# Fitting a nanobody to a RelE/ParE family toxin

How do you bind a surface where oily side chains lie right beside charged ones? That is the problem posed by this Marinobacter RelE/ParE family toxin, from a type II toxin-antitoxin system. The site spans helices, strands and loops, and covering its hydrophobic parts means approaching its charges too.

Our target: MKHREVRLTDGALQDINNAVNFYDQIEYGLGRYFFDSIITDMEALEFFGGLHQQRFGHYASPAKRFPFIIYYKIGETFVDVRAVLDTRENPVNTDKRLER

Our starting nanobody: QVQLQESGGGLVQAGGSLRLSCAASGRTDSIKFMAWFRQTPGKEREFVAAIRRSRKLTLYADSVKGRLTISRGNAKNTVSLQMNVLKPDDTAVYYCAAYASDGYRLFDYWGQGTQVTVSS

Modelled complex:
Amino acid sequence: MKHREVRLTDGALQDINNAVNFYDQIEYGLGRYFFDSIITDMEALEFFGGLHQQRFGHYASPAKRFPFIIYYKIGETFVDVRAVLDTRENPVNTDKRLER
Amino acid sequence: QVQLQESGGGLVQAGGSLRLSCAASGRTDSIKFMAWFRQTPGKEREFVAAIRRSRKLTLYADSVKGRLTISRGNAKNTVSLQMNVLKPDDTAVYYCAAYASDGYRLFDYWGQGTQVTVSS
């Protein structure tokens, strides 16, 4: 199986930071649990990148533990994570985020 | 706890290179990621790059992709930031940070920072 380096855009990093802060406001320590879980999901893309359905012109990998989708592009040697968004997000907002 | 010490900052002309290093000490077995951030006066601290302690997973901000490279250093519990084709916009204080299992926030441990100045 082809191994690809997983990279994050600044937007995707901000998405993760925003979600961590949101979950910490709900319960102490939940933000760290979200972070550890989402990082594990993204690391799996090193091996399974390109095996997901596409939405909004991007591959869409559902997170295992949280109601989020990891949107990414793929190349020969890399996986570029472009957004990490709540599955309940308005589709218009998702489309705007992924235009770039 | 975890202590971090940066080195390698300095003055360099545009187009030049620098290599920053960060050494971790203390409870280093708790470290999951080591990262570099940078800050210019009047702006928020900006993520630059991170590397997972146990694997070769690396993360980069888009603004530095292709020019800055994070890697494990030669010494145990050390990471490096190789900085190539430097631009005046790269002028900042560069901070080493650690995400550790015994922390409460994502990056609880920080170095004191090292100044990088890129002149034309």

Every structure and binding effect here comes from computation rather than experiment. Numbering runs sequentially along each chain. Mutations are always in the nanobody, and each variant is compared with its parent, the best design so far.

## 1. R52Y and Y104V

R52Y in CDR2 and Y104V in CDR3 are predicted to be tolerated, with no real change. Tyrosine 52 trades a salt bridge to target E43 for packing across I39 and E43, while valine still touches target Y28. Added packing may offset the lost charge pair. We keep the parent.

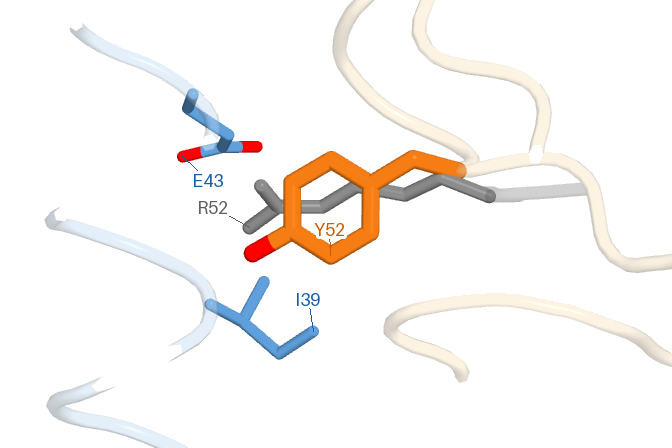
R52Y beside target I39 and E43, with the old side chain gray, the new one orange and target residues blue. Here and below, any dashes link polar atoms that lie close in one sampled model; a bond that most other predictions lack is treated as absent in the text.

## 2. R55Y and T58D

Two CDR2 mutations, R55Y and T58D, give a predicted loss. In the parent, R55 pairs with target E43, and T58 grazes target E5 and V6. Making this loop more negative may suit those glutamates poorly, but the variant has no reliable modelled placement to check.

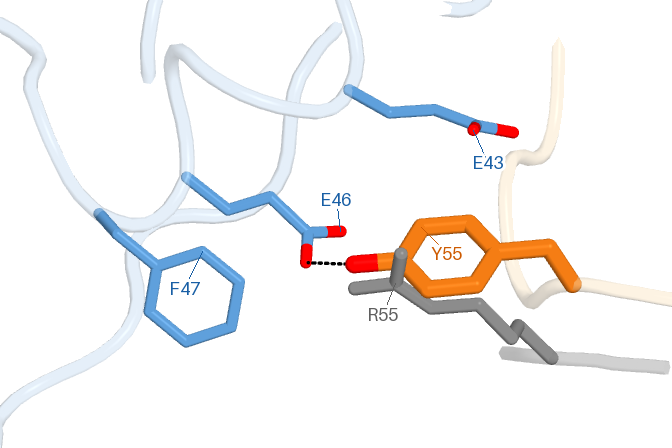
R55Y with target E43, E46 and F47.

## 3. L57F and Y99Q

Combining L57F in CDR2 with Y99Q in CDR3 brings a large predicted gain. Leucine 57 touched only target E43, whereas the broader phenylalanine covers V6, M42, E43 and E46. Glutamine 99 gives up tyrosine's contacts with target F35 and D36 but stays against R32.

Elsewhere, nanobody Y60 gains a backbone hydrogen bond with target V6, and nanobody D108 a salt bridge with target R32. The ring's reach is a plausible cause, though neither mutation is tested alone. This variant becomes the parent.

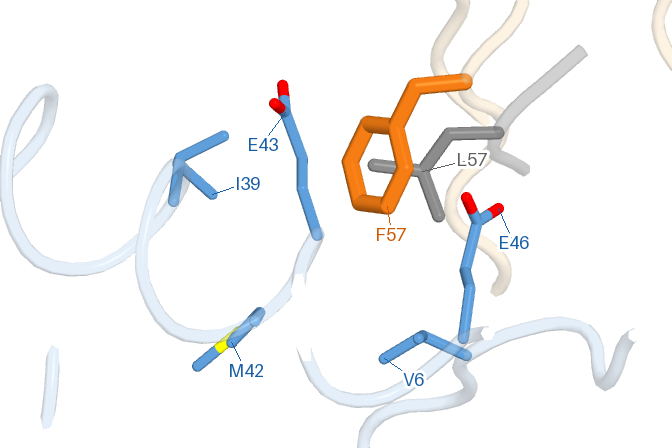
L57F among target V6, I39, M42, E43 and E46.

## 4. R52T and Y104P

R52T with Y104P is predicted to be severely damaging, and no dependable complex emerges. Threonine cannot replace arginine's salt bridge to target E43, and proline may distort CDR3 where tyrosine rested on target Y28. Either could be responsible.

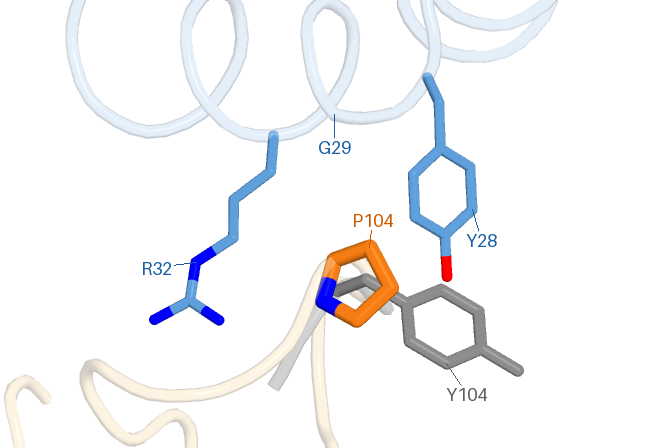
Y104P near target Y28, G29 and R32.

## 5. R52Y and Y104W

Now R52Y comes with Y104W, and the result is a predicted loss. Tryptophan keeps the contact with target Y28, but neighbouring R105 loses its backbone hydrogen bond to target R32. Tyrosine 52 surrenders the salt bridge and touches only target I39. In variant 1 it also lay against E43, so it may compensate less well here.

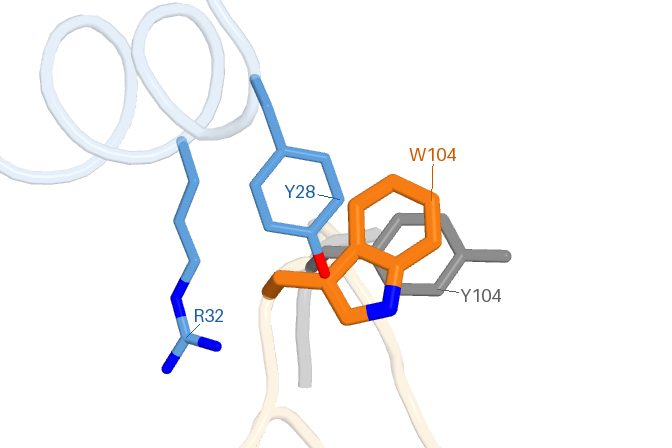
Y104W alongside target Y28 and R32.

## 6. F33H and G103R

F33H in CDR1 and G103R in CDR3 produce a large predicted loss. Phenylalanine 33 sat against target I39, which the more polar histidine only brushes. Arginine 103 retains the backbone hydrogen bond to target R32, yet nanobody R105 and D108 both lose their links to that residue. Poorer packing and positive charge crowding R32 could both contribute.

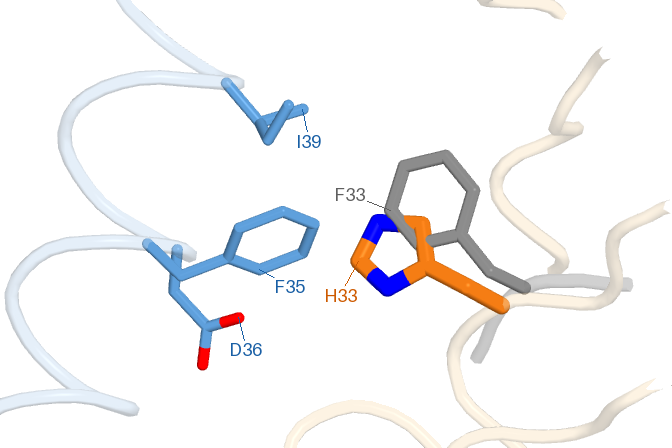
F33H facing target F35, D36 and I39.

## 7. R55G and A100T

R55G in CDR2 and A100T in CDR3 are predicted to be neutral together. Glycine gives up a salt bridge to target E43, which seems dispensable while nanobody R52 supplies another. Position 100 bonds to target R32 through its backbone, and threonine preserves that. The parent stays.

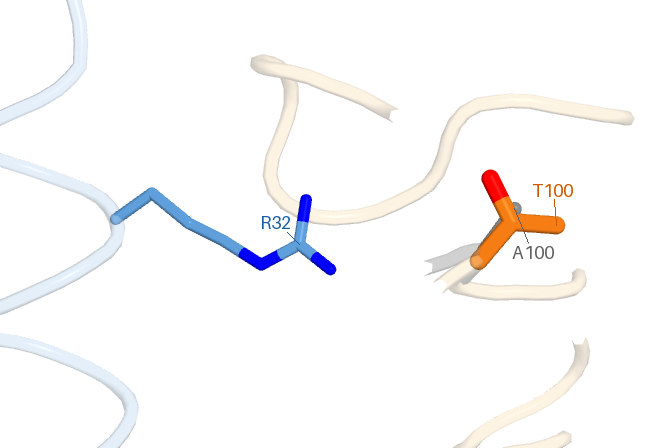
A100T next to target R32.

## 8. F57V and R105M

A large predicted loss follows F57V in CDR2 and R105M in CDR3. The variant cannot be placed with confidence, so we reason from the parent. Valine is probably too short to span target V6, M42, E43 and E46. Methionine could keep R105's backbone bond to target R32, although it removes a charge.

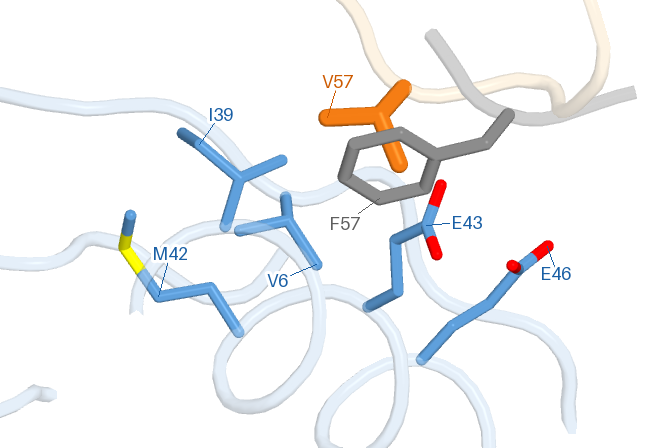
F57V with target V6, I39, M42, E43 and E46.

## 9. F57N and Q99Y

F57N and Q99Y are predicted to be strongly damaging, again leaving the binding geometry uncertain. Tyrosine 99, replacing the glutamine against target R32, was compatible with the starting complex. Suspicion therefore falls on asparagine 57, a small polar substitute for a ring lying on target V6 and M42.

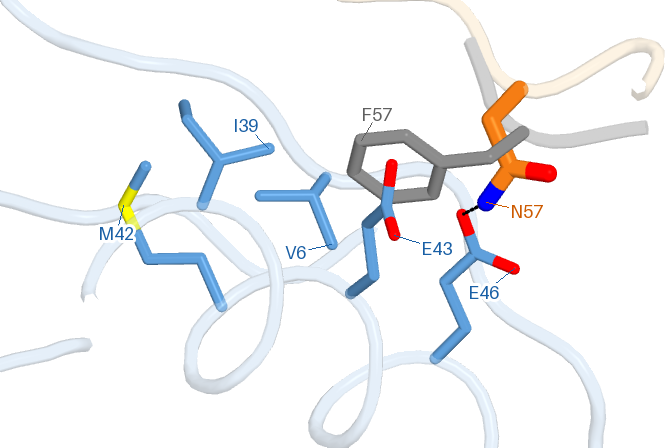
F57N amid target V6, I39, M42, E43 and E46.

## 10. K32T and R52K

K32T in CDR1 plus R52K in CDR2 is predicted to be advantageous. Nanobody K32 paired with target D36 but also sat near the target's positive R32. Threonine drops both the attraction and the repulsion. Lysine 52 keeps the salt bridge to target E43 and also packs against it.

Meanwhile, nanobody F33 reaches target F35, and nanobody Q99 hydrogen-bonds to target R32. Relieving repulsion may be part of the benefit. We carry both mutations forward.

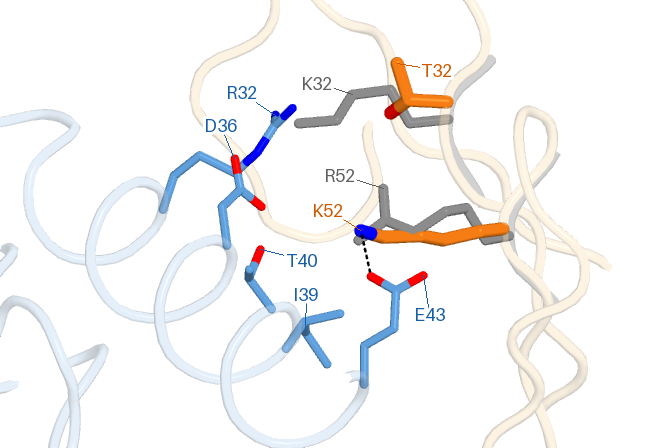
R52K and K32T with target R32, D36, I39, T40 and E43.

## 11. K52S and T58V

With K52S and T58V, both in CDR2, the predicted loss is large and no trustworthy pose remains. T58 only skimmed target V6 and E46, so serine 52 is the likelier cause. Short and neutral, it offers target E43 neither lysine's charge nor tyrosine's packing surface.

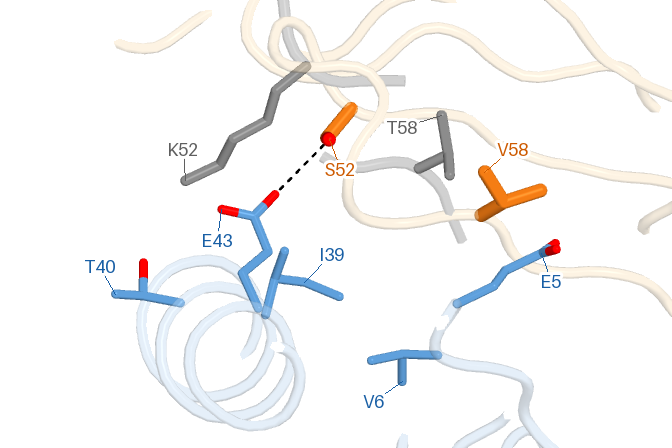
K52S and T58V with target E5, V6, I39, T40 and E43.

## 12. T32D and L106V

T32D in CDR1 and L106V in CDR3 yield a predicted gain. Threonine grazed target R32, while aspartate makes no consistent contact. Valine touches target V20 and F35, as leucine did. Farther off, nanobody D62 gains a salt bridge to target R7, and F57 loses contact with target I39.

These contacts do not clearly explain the gain, although aspartate might attract target R32 from a distance. This is our new parent.

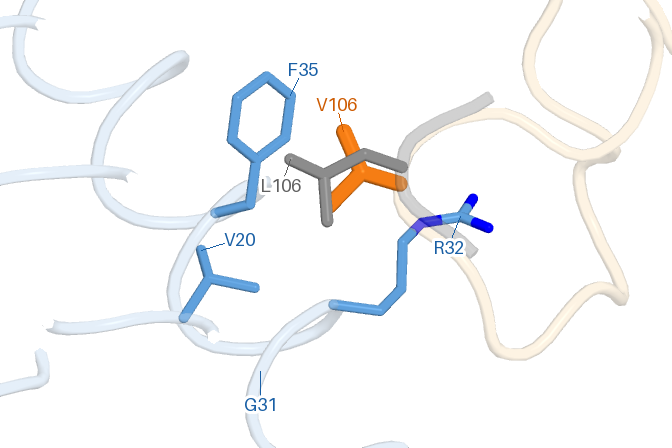
L106V near target V20, G31, R32 and F35.

## 13. Q99L and Y104K

The CDR3 pair Q99L and Y104K is predicted to be damaging. Leucine adds packing against target F35 but cannot make glutamine's hydrogen bonds to R32 and D36. Lysine 104 keeps target Y28 and loses G29. The missing bonds, or extra positive charge near target R32, may account for the loss.

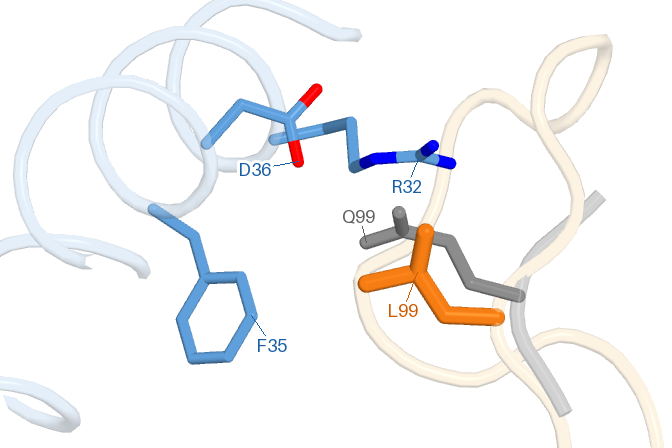
Q99L beside target R32, F35 and D36.

## 14. T58K and Y104N

T58K and Y104N are predicted to be tolerated, without a gain, so the parent stands. Position 58 stays at the fringe of the interface, and asparagine 104 touches target Y28 and G29 as tyrosine did. That contact apparently needs no aromatic ring.

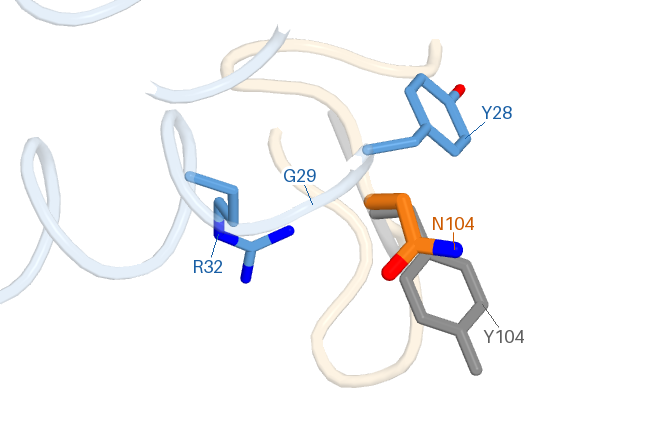
Y104N with target Y28, G29 and R32.

## 15. L59F and V106W

L59F in CDR2 and V106W in CDR3 lead to a large predicted loss, with no convincing docked structure. In the parent, L59 nestles against target V6, L8 and M42, and V106 against target V20 and F35. Both replacements are hydrophobic, so excess bulk at one or both positions is a reasonable guess.

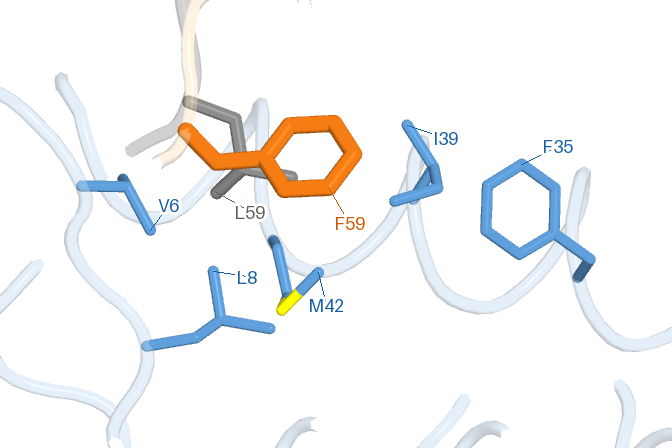
L59F among target V6, L8, F35, I39 and M42.

## 16. F57V and R105L

F57V paired with R105L is predicted to be highly damaging. Leucine 105 preserves the backbone bond to target R32, but valine 57 keeps only target E43, losing V6, M42 and E46. Nanobody F33, Y60 and D62 also lose interactions with target F35, V6 and R7, respectively. The ring at 57 may help seat the wider interface.

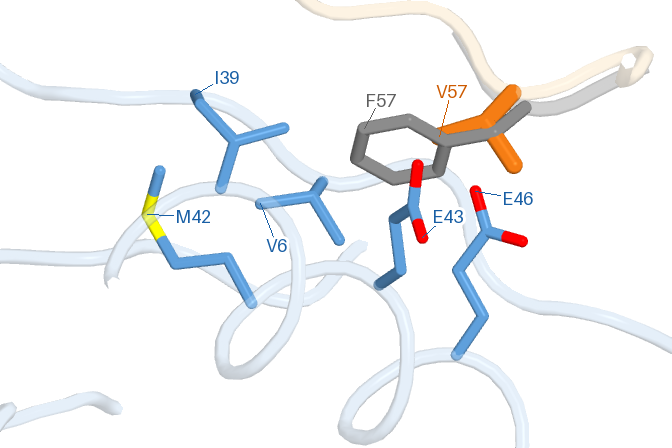
F57V facing target V6, I39, M42, E43 and E46.

## What this target wants

The best design is variant 12, a large predicted gain over the start, carrying K32D, R52K, L57F, Y99Q and L106V.

Its sequence: QVQLQESGGGLVQAGGSLRLSCAASGRTDSIDFMAWFRQTPGKEREFVAAIKRSRKFTLYADSVKGRLTISRGNAKNTVSLQMNVLKPDDTAVYYCAAQASDGYRVFDYWGQGTQVTVSS

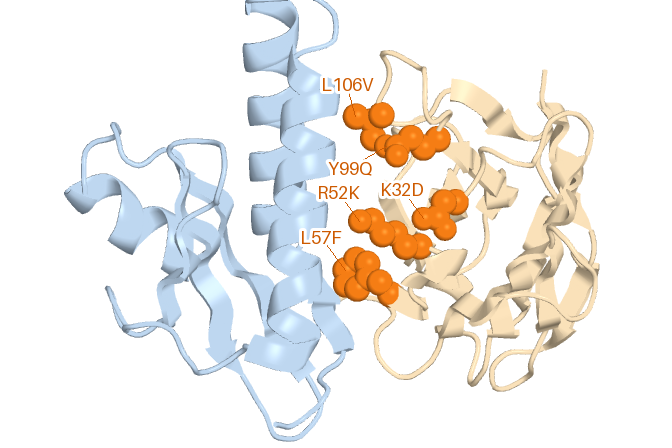
The final complex, with the target pale blue, the nanobody pale orange and side chains that differ from the start as orange spheres.

The predictions favor a hydrophobic centre of well-matched sizes. That means phenylalanine at nanobody position 57 over target V6 and M42, leucine at 59 beside it, phenylalanine at 33 on target F35 and I39, and a modest aliphatic residue at 106. Nanobody framework residues Y60 and D62 add backbone bonds to the target strand.

Around that centre, they favor partners for the target's charges: lysine at 52 for target E43, glutamine at 99 for target R32 and D36, and the CDR3 backbone plus D108 around R32. Nanobody positions 55, 58, 100 and 104 accept some substitutions.

Because the mutations came in pairs, individual lessons remain inferences. Still, the predictions argue against small residues at 52 or 57, enlarging 59 and 106 together, proline at 104, and extra positive charge near target R32.